Replacements in an antibody Fv against a glutaredoxin domain-containing protein

Target, a glutaredoxin domain-containing protein from Planctomycetota: MNPTGELLVFTQETCPKCDEAKKKLKAAGMEYKEIRVDTIEGRAEFALHISSINTTPAFYYNGAEYRKVEDVLKQRGK

Starting Fv, with heavy chain (HC) and light chain (LC) each numbered sequentially: VH: QVQLVQSGAEVKKPGSSVKVSCKASGGSFSNELYGFSWVRQAPGQGLEWMGGIIPQIDKANYAQKFQGRVTITADESTSTAYMELSSLRSEDTAVYYCARPNMSSSKTVWGQGTTVTVSS VL: DIQMTQSPSSVSTSVGDRVTITCRASQDIDDDLAWYQQKPGKAPKLLIYDADSLESGVPSRFSGSGSGTDFTLTISTLQPEDFATYYCQQSFTSAWTFGGGTKVDIK

All structures and binding outcomes below came from computation, and none was measured.

The first variant combined HC L33Q, HC K59V and LC S94M. HC Leu33 had rested against target Val37, Arg43 and Phe46, HC Lys59 had hydrogen-bonded to the backbone of target Ile50, and LC Ser94 had met target Ser52 and Asn54. Predicted binding was greatly reduced, and the parent was kept. No reliable pose emerged, though valine could not have supplied the lysine's side-chain hydrogen bond.

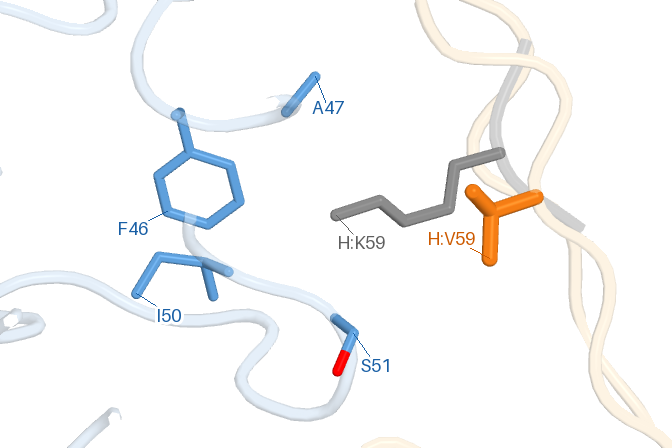
HC K59V near target Ile50 and Ser51, with the old side chain gray, the new one orange and target residues blue. Here and below, any dashes link polar atoms that lie close in one sampled model; only those that persist from model to model count as bonds in the text.

LC D32E and F92I replaced an aspartate paired with target Lys17 and Arg67 and a phenylalanine lying against target Arg67 and Lys68. The pair was predicted to be neutral and was not adopted. In a shifted pose, LC Glu32 kept both salt bridges and reached target Thr55, while LC Ile92 traded the ring's contacts for a backbone hydrogen bond with target Asn54. Conserving the negative charge probably made the change tolerable.

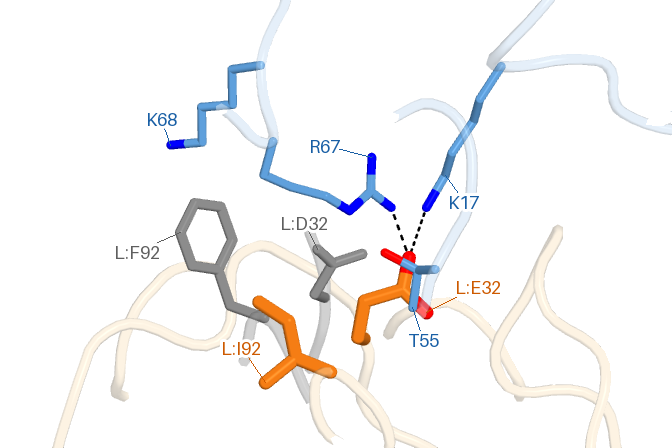
LC F92I and D32E with target Lys17, Thr55, Arg67 and Lys68.

HC S104Y came with LC D28I and D31W. The serine had touched target Cys15, and the aspartates had formed salt bridges with target Lys68 and Lys17, respectively. This variant was predicted to bind worse and was dropped. Its placement was uncertain, but losing two acids opposite lysines was a plausible cost.

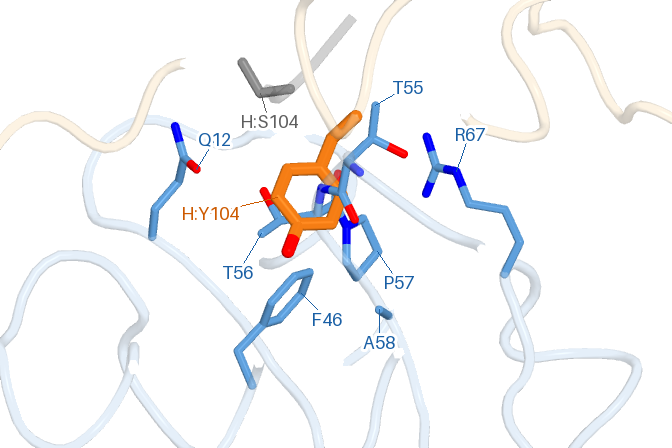
HC S104Y near target Gln12, Thr55 and Thr56, with the variant laid onto the parent's pose.

HC L33P, Q56A and S104H altered the leucine on target Val37, Arg43 and Phe46, a glutamine against target Arg43, and the serine beside target Cys15. Predicted affinity decreased sharply, so the parent stayed. Without a dependable pose, lost packing around target Arg43 could only be suspected.

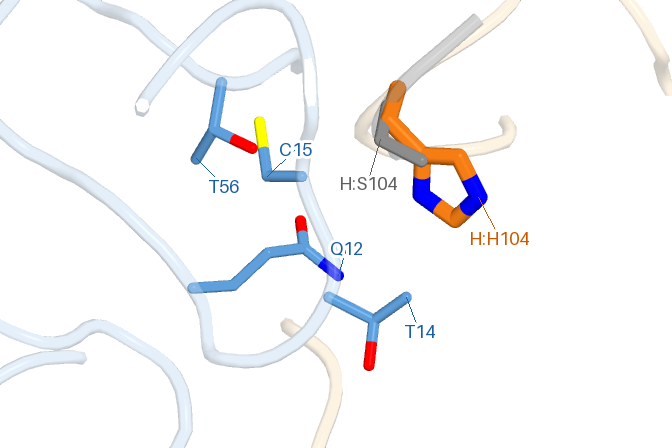
HC S104H with target Gln12, Thr14, Cys15 and Thr56.

Next came HC N31G, Q56N and S104Y. HC Asn31 had touched target Asp38 and bonded through its backbone to target Arg43, while HC Gln56 and Ser104 had contacted target Arg43 and Cys15. The combination was predicted to be harmful and was set aside. The complex was poorly defined; tyrosine may have been too bulky, but its effect was not isolated.

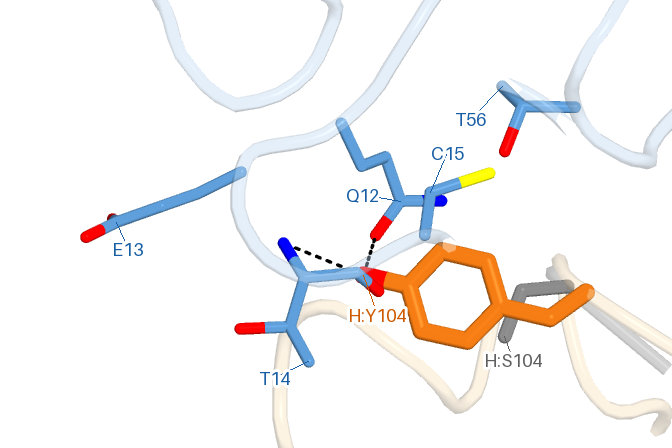
HC S104Y beside target Gln12, Thr14 and Cys15.

HC S104N and LC D30N changed the residues touching target Cys15 and Lys68, respectively. The variant was predicted to bind much worse and was discarded. It gave no trustworthy contacts. Every larger residue tried at HC 104 had accompanied a predicted loss, suggesting limited room, although here an acid near a lysine was also removed.

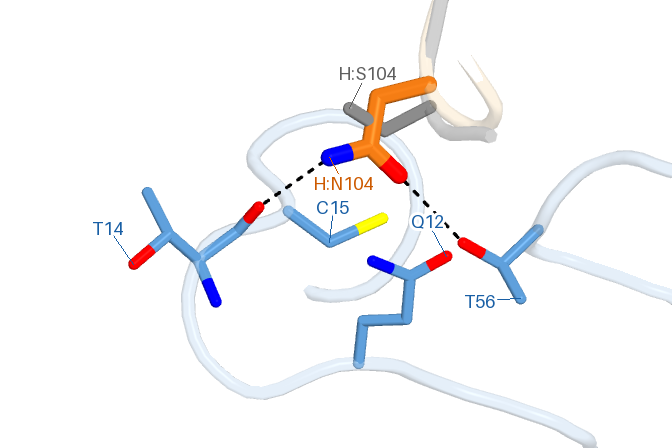
HC S104N among target Gln12, Thr14, Cys15 and Thr56.

HC I54W and LC D28N replaced an isoleucine against target Asn54 and the acid paired with target Lys68. They were predicted to be strongly deleterious, and the parent remained. The binding geometry was unresolved, leaving crowding by tryptophan and the missing charge as possible causes.

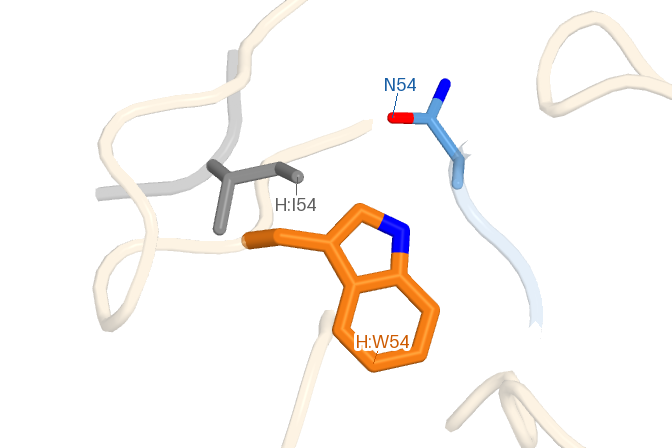
HC I54W next to target Asn54.

HC K59L was paired with LC S94H. The lysine had bonded to the backbone of target Ile50; the serine had shared a backbone hydrogen bond with target Ser52 and touched target Asn54. Predicted binding was heavily reduced, and neither replacement was kept. No convincing pose was found. As in the first variant, this target loop faced a nonpolar residue at HC 59 and a larger one at LC 94, either of which may have suited it poorly.

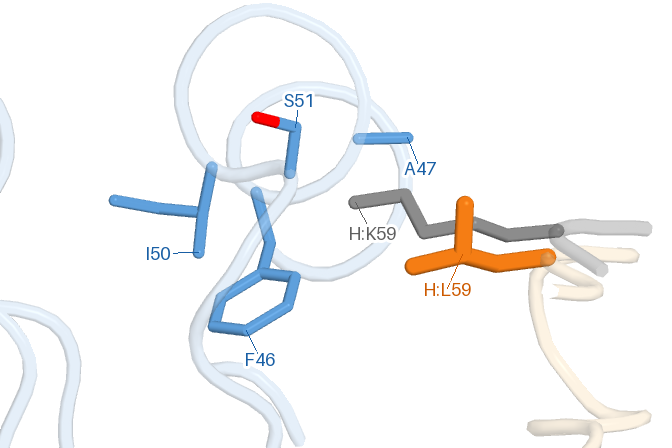
HC K59L with target Phe46, Ala47, Ile50 and Ser51.

HC L33Y and S106P changed the leucine on target Val37, Arg43 and Phe46 and a serine with no stable target contact. Predicted affinity increased, and this variant became the parent. Neither new residue consistently touched the target. The pose moved, bringing HC Tyr34, Pro101 and Met103 against target Phe46, Asn54 and Val37, respectively, while HC Ile54 left target Asn54 and HC Gln56 and Ile57 left target Arg43. Proline may have stiffened CDR-H3, but the contacts did not settle the cause.

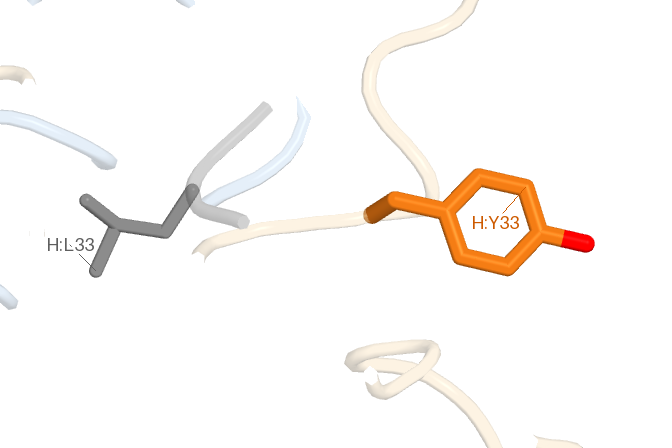
HC L33Y, with the old binder laid onto the new pose and no target residue close enough to draw.

HC Y33L, G35V and P101A followed. Of the old residues, only the proline had a steady contact, with target Asn54. This variant was predicted to bind much better and took over as parent. The pose shifted again: HC Leu33 regained target Val37 and Arg43, HC Val35 met target Asn54, and HC Ala101 made no lasting contact. HC Ile54 and Gln56 also recovered their partners. Restored packing probably contributed, though no single replacement could be credited.

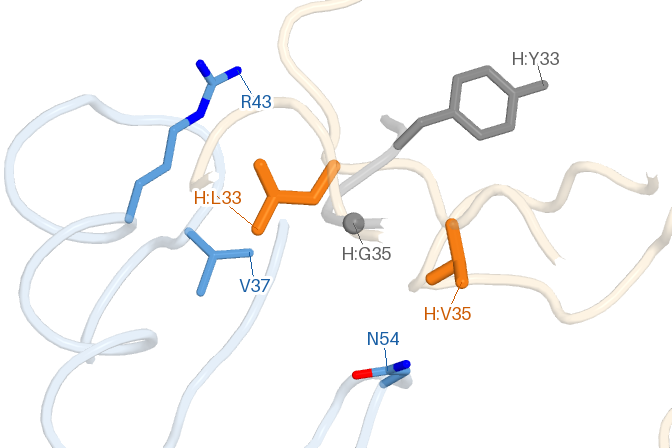
HC Y33L and G35V with target Val37, Arg43 and Asn54.

HC I57V and LC F92Q replaced an isoleucine spanning target Arg43, Phe46 and Ala47 and the ring against target Arg67 and Lys68. Predicted binding was reduced, so the parent was retained. HC Val57 reached only target Arg43, and LC Gln92 made just a backbone hydrogen bond to target Arg67. Lost nonpolar contact was a likely cause, perhaps chiefly on the target helix, since an earlier variant had tolerated losing the ring.

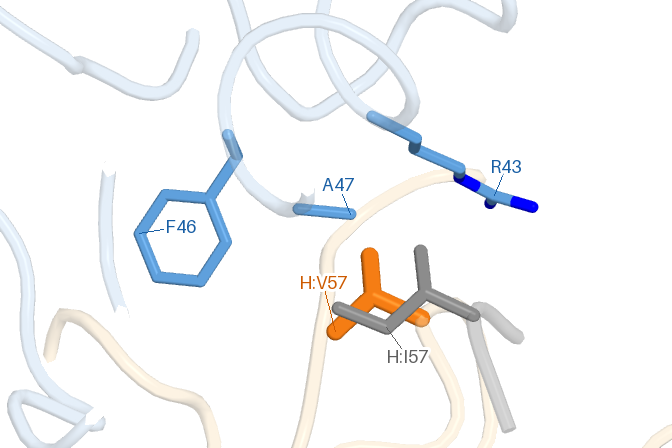
HC I57V facing target Arg43, Phe46 and Ala47.

HC F29I and T108L involved two residues without persistent target contacts. They were predicted to be beneficial and were carried forward. Neither new side chain engaged the target, but HC Glu32 gained a hydrogen bond to the backbone of target Thr14, HC Pro106 met target Thr55, and LC Ser94 met target Ile53. HC Val35 lost target Asn54. The effect was presumably indirect, through the shape of the binder's loops.

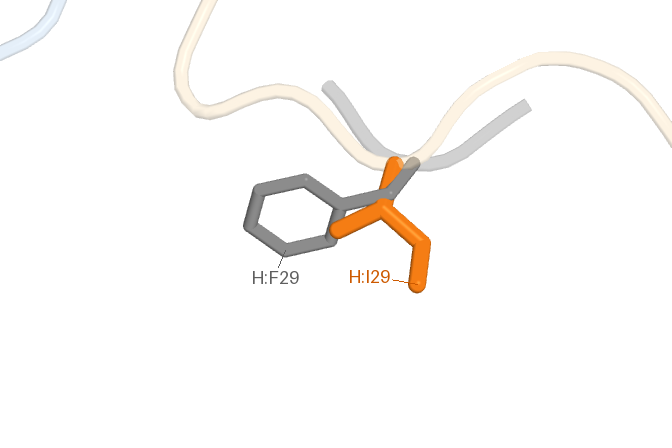
HC F29I, with no target residue near enough to be shown.

HC M103S was combined with LC S94R. The methionine had packed against target Phe46, Asn54 and Thr55 and bonded backbone to backbone with target Thr56; the serine had lain along target Ser52, Ile53 and Asn54. Predicted affinity decreased, and the variant was dropped. Both positions kept their backbone bonds and added a hydrogen bond, but HC Ser103 lost target Phe46 and LC Arg94 lost target Ile53. The polar gains apparently did not make up for the lost packing.

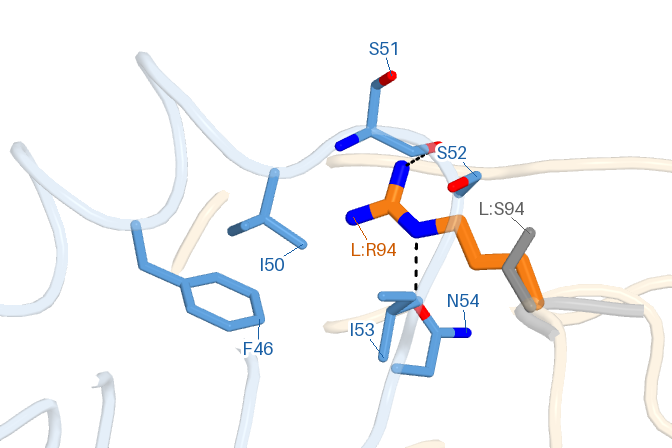
LC S94R along target Ser51, Ser52, Ile53 and Asn54.

HC K59Q and A101P changed the lysine that bonded to target Ile50 and touched target Ser51, and an alanine with no steady contact. The pair was predicted to be very harmful and was not kept. HC Gln59 preserved the hydrogen bond but lost target Ser51, and HC Pro101 made no stable contact. Bonds from HC Glu32 to target Thr14 and HC Asn61 to target Asn54 also disappeared. Lost charge or an altered CDR-H3 shape may have mattered, but the contacts did not clearly explain so large a drop.

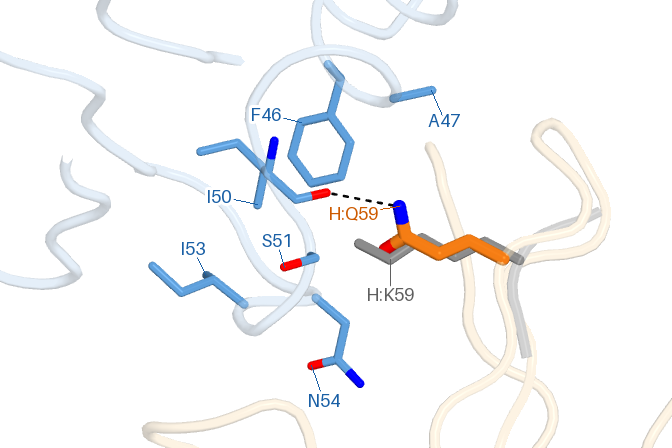
HC K59Q with target Ile50, Ser51 and Asn54.

HC L33A and LC D32S replaced the leucine, which touched target Val37 and Arg43 and bonded through its backbone to target Gln12, and the acid bridging target Lys17 and Arg67. The variant was predicted to bind far worse, and the parent stood. HC Ala33 retained only target Val37, and LC Ser32 offered one hydrogen bond to target Arg67 in place of two salt bridges. Reduced packing and lost charge could both have contributed.

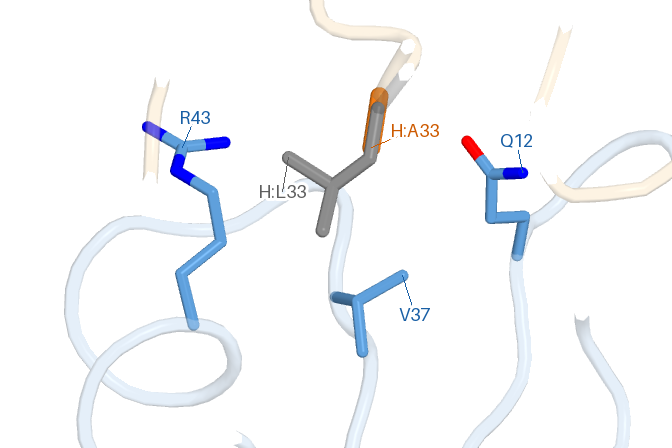
HC L33A with target Gln12, Val37 and Arg43.

The best design carried HC F29I, G35V, P101A, S106P and T108L. It was predicted to bind much better than the starting Fv, with a confidently modelled interface.

Final sequences: VH: QVQLVQSGAEVKKPGSSVKVSCKASGGSISNELYVFSWVRQAPGQGLEWMGGIIPQIDKANYAQKFQGRVTITADESTSTAYMELSSLRSEDTAVYYCARANMSSPKLVWGQGTTVTVSS VL: DIQMTQSPSSVSTSVGDRVTITCRASQDIDDDLAWYQQKPGKAPKLLIYDADSLESGVPSRFSGSGSGTDFTLTISTLQPEDFATYYCQQSFTSAWTFGGGTKVDIK

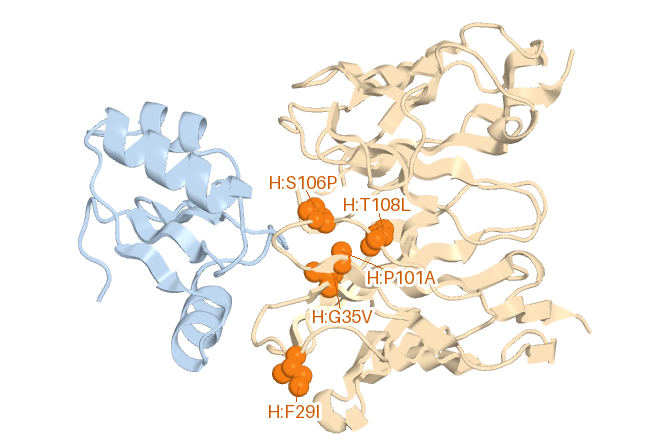
The final complex, with the target pale blue, the binder pale orange and side chains differing from the start as orange spheres.

With the caveat that replacements were always tried in groups, the predictions favored acids at LC 28, 30, 31 and 32 facing target Lys17, Arg67 and Lys68, with glutamate tolerated at LC 32. They favored sizeable nonpolar side chains around target Val37, Arg43, Phe46 and Ala47, supplied by HC Leu33, Ile57 and Met103. Along target Ile50 to Thr56, they favored HC Lys59, HC Ile54 and a small LC Ser94, with backbone hydrogen bonds from LC 94 and HC 103. Serine was preferred at HC 104, beside target Cys15. The predictions argued against neutralizing the acids, shortening the nonpolar contacts, replacing HC Lys59, or adding bulk at HC 54, HC 104 or LC 94. Most retained replacements made no direct contact in the final model, suggesting that support for the binding loops also mattered.